Researcher: The target is a DUF1292 domain-containing protein from Bacillaceae.

Target sequence: MEKVKVGEIFTLIGEDDQEQDIEVLATLTLEGNDYAAVAFADDVREQSQEDMDIFFLKVDSEGDLTGIDDDNEFAKVSTAFSENMG

Starting minibinder: QRRRLGGEGMSLAKLFEIVANNYRQIYQATFEKVKDSKAERKAYRKALQKELRKTERRIARAEADGNASKFKLEFLKALRQHILDALAKLKAVD

Co-folded model of the target and the binder:
């Protein structure tokens, strides 16, 4: 399973034919786990800094994105991205 | 490079839950950093109030724009609720 790469776009499809693209902005490894910082792809394309929301996700062993359920783990990840992206 | 996700991976509904909850997690982490400092709590409250006004303007713009993404509008409404919850939590400590 290939790891998630910066610039990769994930298209998610819902029940009502809704689609939402997200784009990977950065990745990092922390304590043996892989994480990705992502944003809505249309925001990245428009370069709308004021309206761009950034999300932190965990990369599972299959290369799929999932949530960071533990709040302490999330806090460490968000701090690490802040320090490495900033 | 693109991947399409759906029935075999993370669904759109699951993504919505995750990205909306990300802000709750950010606000919780920030609260833990500032909870013991009155000055930092005051600064954080002001930042949250600014974010709330921004989010309300984004919602209003999206509702006025007939082309706005339904998913993104629902995300903004969830974000507004998380900001309100974060402000309430700060008020309870002050």
């Amino acid at each position: 399973m290939e790891k998630v790469k910066v610039g990769e776009i994930f298209t998610l499809i819902g029940e009502d034919d809704q689609e939402q693209d997200i784009e990977v902005l950065a990745t990092l490894t922390l304590e043996g786990n892989d994480y990705a910082a992502v944003a809505f792809a249309d925001d990245v394309r428009e370069q709308s800094q004021e309206d761009m929301d950034i999300f932190f996700l965990k990369v599972d062993s299959e290369g799929d994105l999932t949530g960071i359920d533990d709040d302490n783990e999330f806090a460490k990840v968000s701090t690490a991205f802040s320090e490495n992206m900033g | 490079q693109r991947r399409r996700l759906g029935g075999e991976g993370m669904s759109l509904a699951k993504l919505f839950e995750i990205v909306a909850n990300n802000y709750r997690q950010i606000y919780q982490a920030t609260f833990e950093k500032v909870k013991d400092s009155k000055a930092e709590r005051k600064a954080y409250r002001k930042a949250l109030q600014k974010e709330l006004r921004k989010t309300e303007r984004r919602i209003a713009r999206a509702e006025a724009d007939g082309n706005a993404s339904k998913f993104k509008l629902e995300f903004l409404k969830a974000l507004r609720q998380h900001i309100l919850d974060a402000l309430a939590k700060l008020k309870a400590v002050d």

Modeller: All structures here are computed, so every effect on binding is a prediction rather than a measurement.

Researcher: The first mutant changes binder leucine 79 to lysine. In helix 3, the leucine only grazes target Asp53. How does it fare?

Modeller: It ranks better and becomes the template, the design that further swaps build on. Lys79 forms a salt bridge with target Asp53, and a positive charge probably suits that carboxylate better than a hydrocarbon does.

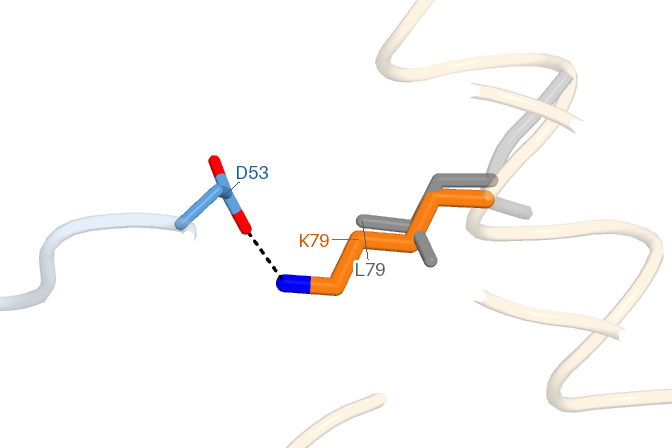
Leucine 79 to lysine beside target Asp53, with the old side chain gray, the new one orange and target residues blue. The close-ups each come from a single predicted structure, whose polar contacts are dashed; the text follows the consensus of the predictions, so the two can differ.

Researcher: What about asparagine 22 to glutamine, isoleucine 26 to glycine and alanine 43 to arginine? In helix 1, Asn22 touches target Phe55 and Phe74 and hydrogen-bonds to the Phe56 backbone, while Ile26 meets Phe74. Ala43, in helix 2, has no lasting contact.

Modeller: This mutant is predicted to bind more weakly. Gln22 keeps the hydrogen bond but leaves target Phe55, and neither Gly26 nor Arg43 engages the target. Reduced packing may contribute, though no swap is isolated.

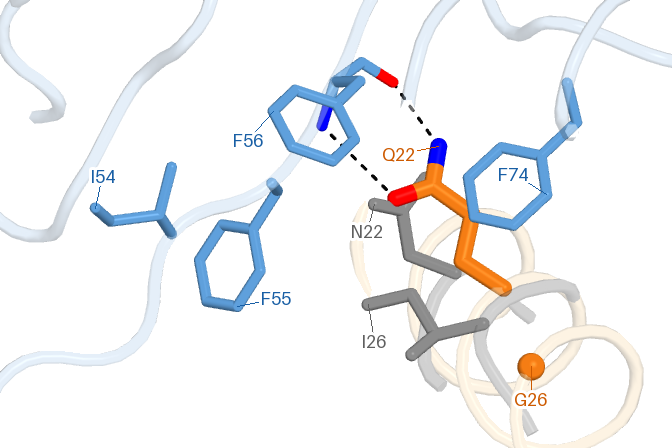
Asparagine 22 to glutamine and isoleucine 26 to glycine, near target Phe55, Phe56 and Phe74.

Researcher: Next come glutamine 1 to lysine, tyrosine 23 to asparagine and phenylalanine 71 to serine. Gln1, in the opening loop, brushes target Glu8. Tyr23 hydrogen-bonds to target Asp53 and lies against Phe55, while Phe71 in helix 3 covers target Gln20 and Phe40.

Modeller: Together they are predicted to be severely damaging. Lys1 pairs its backbone with target Ile9, but Asn23 and Ser71 make no stable contact. Trading two rings for small polar groups probably leaves the target's aromatic surface poorly covered.

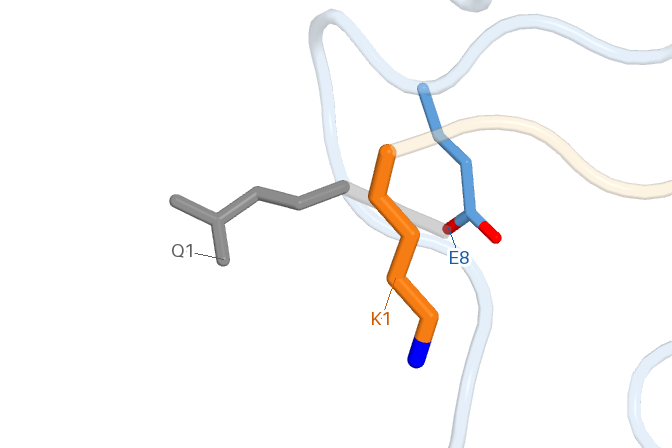
Glutamine 1 to lysine beside target Glu8.

Researcher: And tyrosine 23 to phenylalanine with tyrosine 27 to phenylalanine? Of these helix 1 residues, only Tyr23 engages the target, at Asp53 and Phe55.

Modeller: The pair is predicted to be tolerated, and the template stays. Phe23 rests against both target residues without the hydrogen bond, suggesting that the hydroxyl is dispensable.

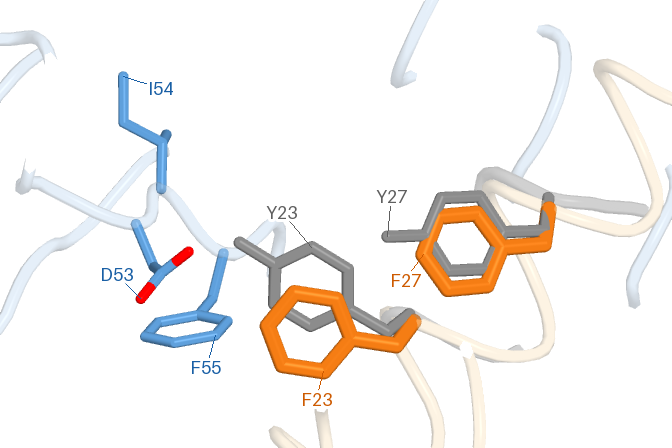
Tyrosines 23 and 27 to phenylalanine, with target Asp53, Ile54 and Phe55.

Researcher: Consider leucine 12 to lysine, asparagine 22 to glutamate and arginine 58 to proline. Binder Leu12, in helix 1, touches target Leu12, Gly14, Gln18 and Gln20. Asn22 meets target Phe55, Phe56 and Phe74, and Arg58 in helix 2 pairs with target Asp53.

Modeller: The mutant ranks about the same and is not kept. Lys12 gains a salt bridge to target Asp16, Glu22 leaves target Phe55, and Pro58 loses the arginine's bridge. Binder Arg61 picks up target Asp51, so gains may offset losses.

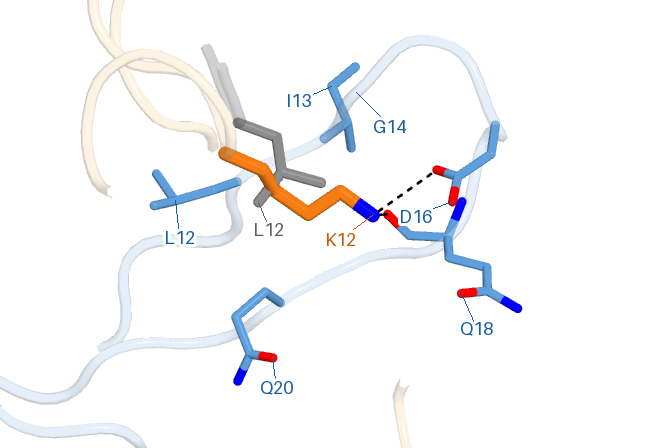
Leucine 12 to lysine among target Leu12, Ile13, Asp16, Gln18 and Gln20.

Researcher: How about arginine 2 to lysine with leucine 15 to glutamate? Arg2 skims target Glu8 and Ile9, while Leu15 in helix 1 nestles against target Leu12, Gln20 and Ile22.

Modeller: That is predicted to diminish binding. The binder shifts, with Lys2 reaching target Ile13 and Glu19, and Glu15 hydrogen-bonding to the target's Gly67 backbone. A carboxylate likely fits poorly in the leucine's largely hydrophobic site.

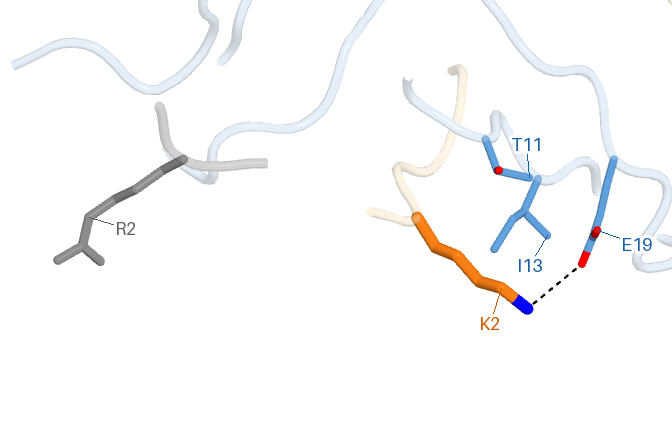
Arginine 2 to lysine near target Thr11, Ile13 and Glu19, with the old binder overlaid on the new pose.

Researcher: Take glycine 6 to serine, isoleucine 18 to glutamine and arginine 24 to histidine. Loop residue Gly6 grazes target Thr11 and Ile13. In helix 1, Ile18 contacts target Leu57, Thr66 and Gly67, and Arg24 pairs with target Asp71.

Modeller: This ranks far worse. Ser6 and His24 have no lasting partners, and Gln18 moves to target Ile68. Losing both a salt bridge and hydrophobic packing could explain the drop.

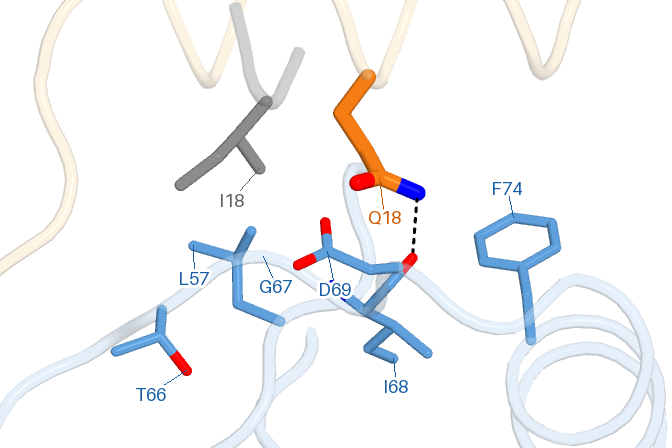
Isoleucine 18 to glutamine amid target Leu57, Thr66, Gly67 and Ile68.

Researcher: What of glutamine 1 to arginine, arginine 2 to alanine and leucine 12 to isoleucine? The first two lightly touch the target strand around Glu8, and the leucine meets target Leu12, Gly14, Gln18 and Gln20.

Modeller: The mutant is predicted to bind more weakly. Arg1 finds no partner, Ala2 rests on target Ile9, and Ile12 trades target Leu12 for Glu19. Binder Leu15 also loses target Ile22, but these small shifts give no clear cause.

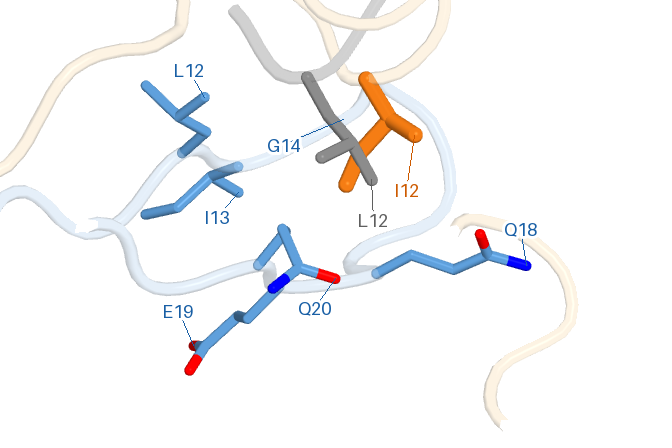
Leucine 12 to isoleucine with target Leu12, Gly14, Gln18, Glu19 and Gln20.

Researcher: And glutamine 1 to serine with isoleucine 26 to glycine? Gln1 brushes target Glu8, and Ile26 leans on target Phe74.

Modeller: This is predicted to boost binding and becomes the template. Gly26 hardly reaches target Phe74, but Ser1 forms a backbone hydrogen bond with target Ile9. Binder Arg2, Arg4 and Leu5 gain links to target Thr11, Glu19 and Ile13, respectively. Closer pairing of loop and strand may explain it, though neither swap can be credited alone.

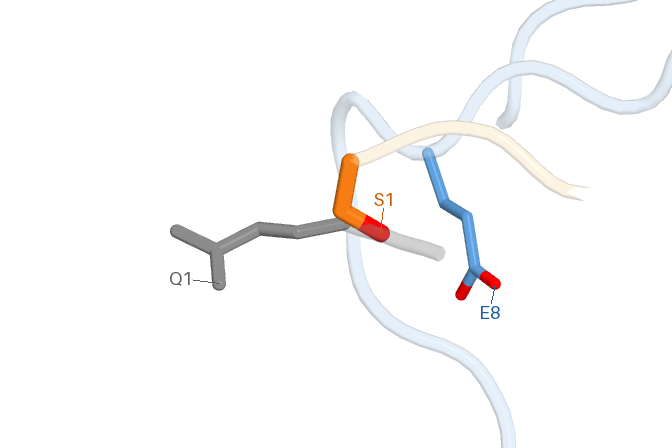
Glutamine 1 to serine beside target Glu8.

Researcher: Now tyrosine 23 to phenylalanine, phenylalanine 71 to glutamine and phenylalanine 75 to leucine. Tyr23 meets target Asp53 and Phe55, Phe71 meets target Gln20 and Phe40, and Phe75 in helix 3 spans target Phe40, Asp53 and Phe55.

Modeller: The mutant is predicted to bind more tightly and takes over as the template. Phe23 touches target Asp53, Gln71 hydrogen-bonds to target Gln18, and Leu75 retains target Phe40. Helix 1 may settle more snugly, since binder Leu15 gains target Phe55, and binder Phe16 and Val19 gain target Phe40.

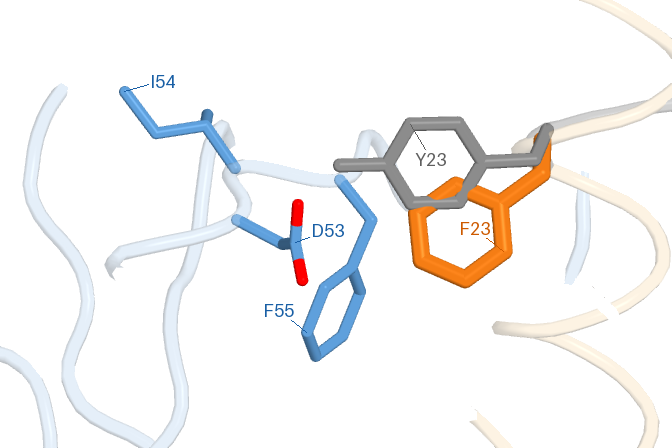
Tyrosine 23 to phenylalanine near target Asp53, Ile54 and Phe55.

Researcher: What happens with methionine 10 to valine, arginine 58 to asparagine and leucine 75 to valine? Loop residue Met10 touches target Leu12 and Leu65, Arg58 bridges target Asp51 and Asp53, and Leu75 meets target Phe40.

Modeller: It ranks worse. Val10 keeps only target Leu12, Asn58 and Val75 disengage, and binder Arg61 loses its bridge to target Asp51. The shorter side chains probably lack the reach, and a useful charge goes too.

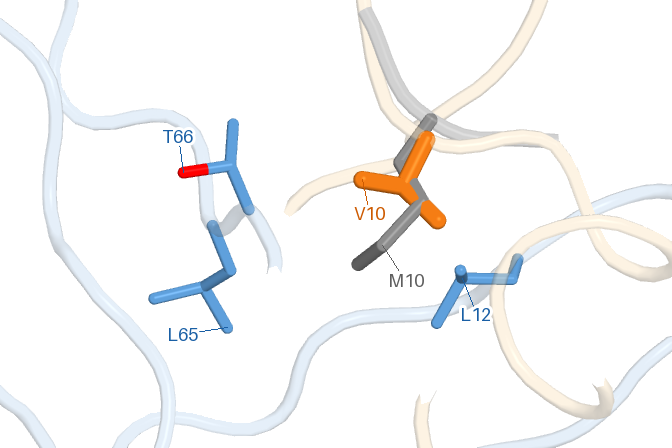
Methionine 10 to valine with target Leu12, Leu65 and Thr66.

Researcher: What does leucine 12 to threonine do alone? The leucine still contacts target Leu12, Gly14, Gln18 and Gln20.

Modeller: It is predicted to be tolerated, leaving the template unchanged. Thr12 sits against target Leu12, Ile13 and Gly14, so contact with the two glutamines seems optional.

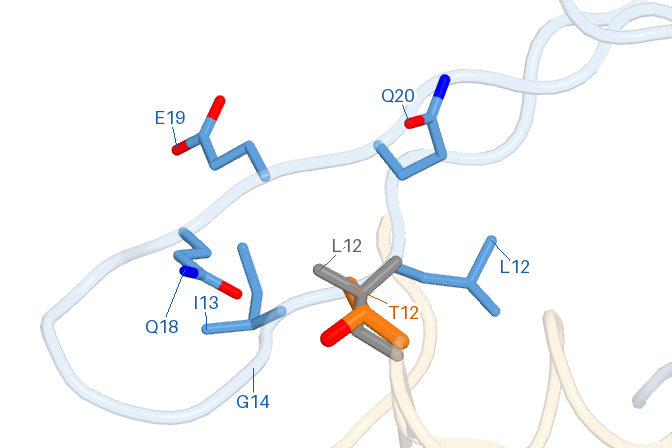
Leucine 12 to threonine near target Leu12, Ile13, Gly14, Gln18 and Gln20.

Researcher: And leucine 12 to methionine, starting from those same leucine contacts?

Modeller: It ranks about level with the template, which stays. Met12 lies along target Ile13, Gly14, Gln18, Glu19 and Gln20. This partly polar patch apparently accepts several shapes.

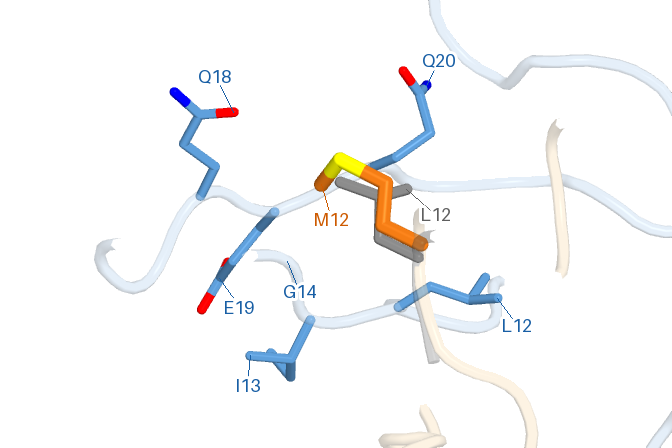
Leucine 12 to methionine near target Ile13, Gly14, Gln18, Glu19 and Gln20.

Researcher: Next is leucine 5 to isoleucine with asparagine 22 to glutamine. Leu5 has no stable contact in this template, while Asn22 meets target Phe55, Phe74 and the Phe56 backbone.

Modeller: The pair is predicted to be damaging. Ile5 gains packing on target Phe10 and Leu12, plus backbone hydrogen bonds, but Gln22 leaves target Phe55 and binder Leu15 loses target Ile22. Both Gln22 mutants rank worse, yet the tolerated Glu22 mutant loses those contacts too, so the cause is uncertain.

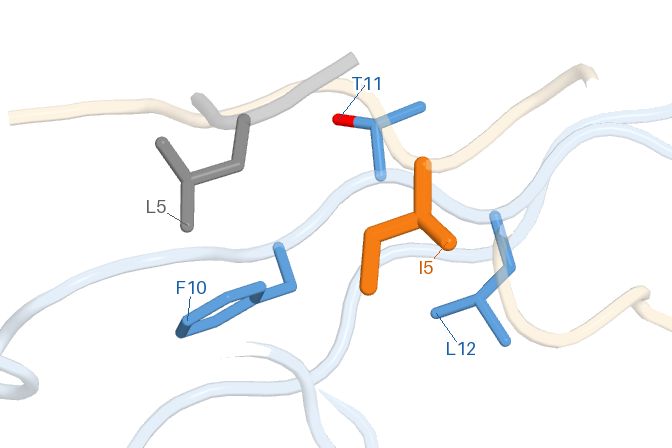
Leucine 5 to isoleucine near target Phe10, Thr11 and Leu12, with the old binder overlaid on the new pose.

Researcher: How about arginine 3 to lysine, leucine 5 to phenylalanine and isoleucine 18 to valine? Arg3 skims target Glu2, Glu8 and Ile9, Leu5 is unengaged, and Ile18 touches target Gly67.

Modeller: Predicted binding is about unchanged, so the template stands. Lys3 makes only glancing contacts, Phe5 rests on target Thr11 and Ile13, and Val18 keeps target Gly67. Each swap preserves charge or hydrophobicity, which may be enough here.

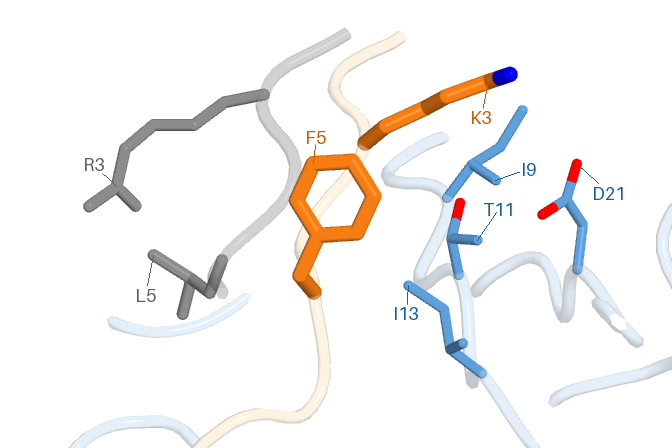
Arginine 3 to lysine and leucine 5 to phenylalanine near target Ile9, Thr11, Ile13 and Asp21, with the old binder overlaid on the new pose.

Researcher: Consider arginine 24 to histidine, glutamine 25 to arginine and arginine 61 to glutamine. Arg24 pairs with target Asp71, and Arg61 in helix 2 with target Asp51. Gln25 hydrogen-bonds to target Asp71 and the Ile68 backbone, and touches Phe74.

Modeller: This is predicted to bind far more weakly. His24 and Gln61 lose their salt bridges, and binder Asn22 loses its hydrogen bond to target Phe56. Arg25 forms its own bridge to target Asp71, apparently too little to compensate.

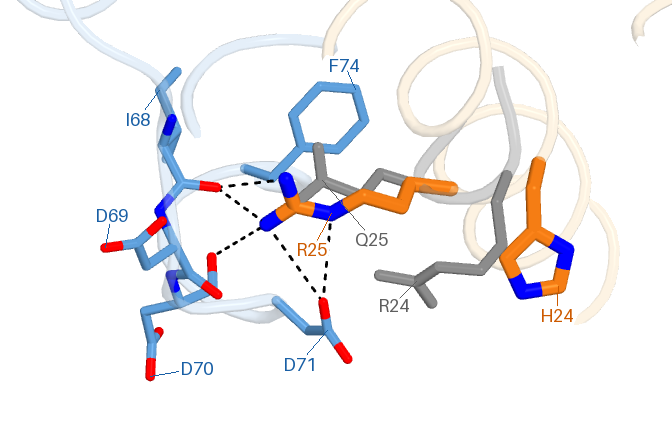
Glutamine 25 to arginine and arginine 24 to histidine, with target Ile68, Asp70, Asp71 and Phe74.

Researcher: And glutamine 25 to glutamate, glycine 26 to phenylalanine and arginine 58 to isoleucine? Gln25 bonds to target Ile68 and Asp71, Gly26 grazes target Phe74, and Arg58 bridges target Asp51 and Asp53.

Modeller: The mutant ranks far worse. Glu25 loses the hydrogen bonds and puts a negative charge beside target Asp71, while Ile58 touches target Asp51 without a salt bridge. Phe26 does contact target Phe74, but the poorer charge match probably outweighs that.

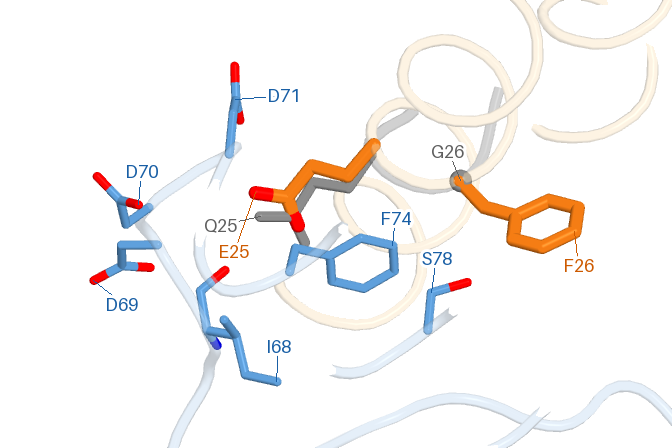
Glutamine 25 to glutamate and glycine 26 to phenylalanine, with target Ile68, Asp71, Phe74 and Ser78.

Researcher: What about leucine 5 to glutamate with phenylalanine 16 to tyrosine? Leu5 has no regular partner, and Phe16 in helix 1 lies against target Phe40.

Modeller: The swaps are predicted to be tolerated but are not carried forward. Tyr16 keeps the aromatic contact, and Glu5 touches target Phe10 close to Asp64. Loop flexibility may soften the repulsion between those acids.

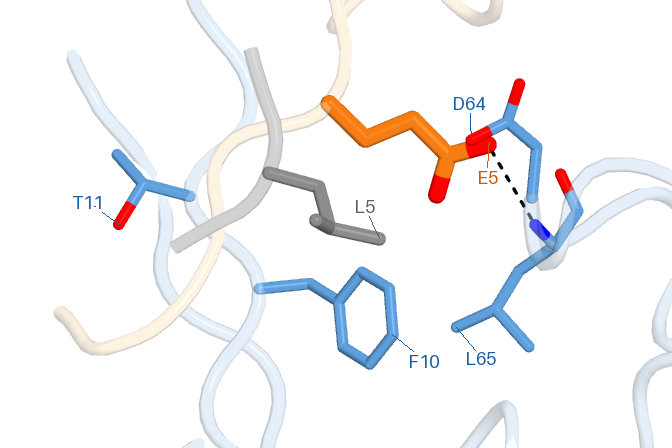
Leucine 5 to glutamate near target Phe10 and Asp64, with the old binder overlaid on the new pose.

Researcher: Which design ranks best overall?

Modeller: The current template, which is predicted to bind far more tightly than the start and has a confidently modelled interface. It differs by Ser1, Phe23, Gly26, Gln71, Leu75 and Lys79.

Its sequence: SRRRLGGEGMSLAKLFEIVANNFRQGYQATFEKVKDSKAERKAYRKALQKELRKTERRIARAEADGNASKQKLELLKAKRQHILDALAKLKAVD

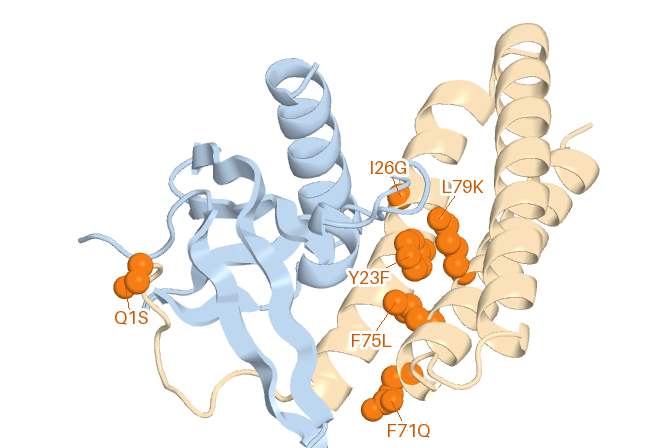
The final complex, with the target pale blue, the binder pale orange and side chains that differ from the start as orange spheres.

Researcher: So what does this target want from a binder?

Modeller: The predictions favor a hydrophobic centre bordered by positive charge. Binder Met10, Leu15, Phe16, Val19 and Leu75 cover target Leu12, Ile22, Phe40, Phe55 and Leu65, supported by a nonpolar residue at binder position 18 and a ring at 23. Binder Asn22, Gln25 and Gln71 supply hydrogen bonds from neutral amides.

Around that centre, the models favor basic side chains facing the target's aspartates: binder Arg24 with target Asp71, Lys72 with target Asp43, and Arg58, Arg61 and Lys79 with the target's Asp51 and Asp53 patch. Binder positions 5 and 12 accept some variety, and 26 needs no bulk.

The predictions disfavor acids at binder positions 15 and 25, small polar residues at 23 and 71, glutamine at 18 or 22, and removing salt-bridging arginines, especially Arg24. Those warnings come from combined swaps, so each is an inference about the individual position.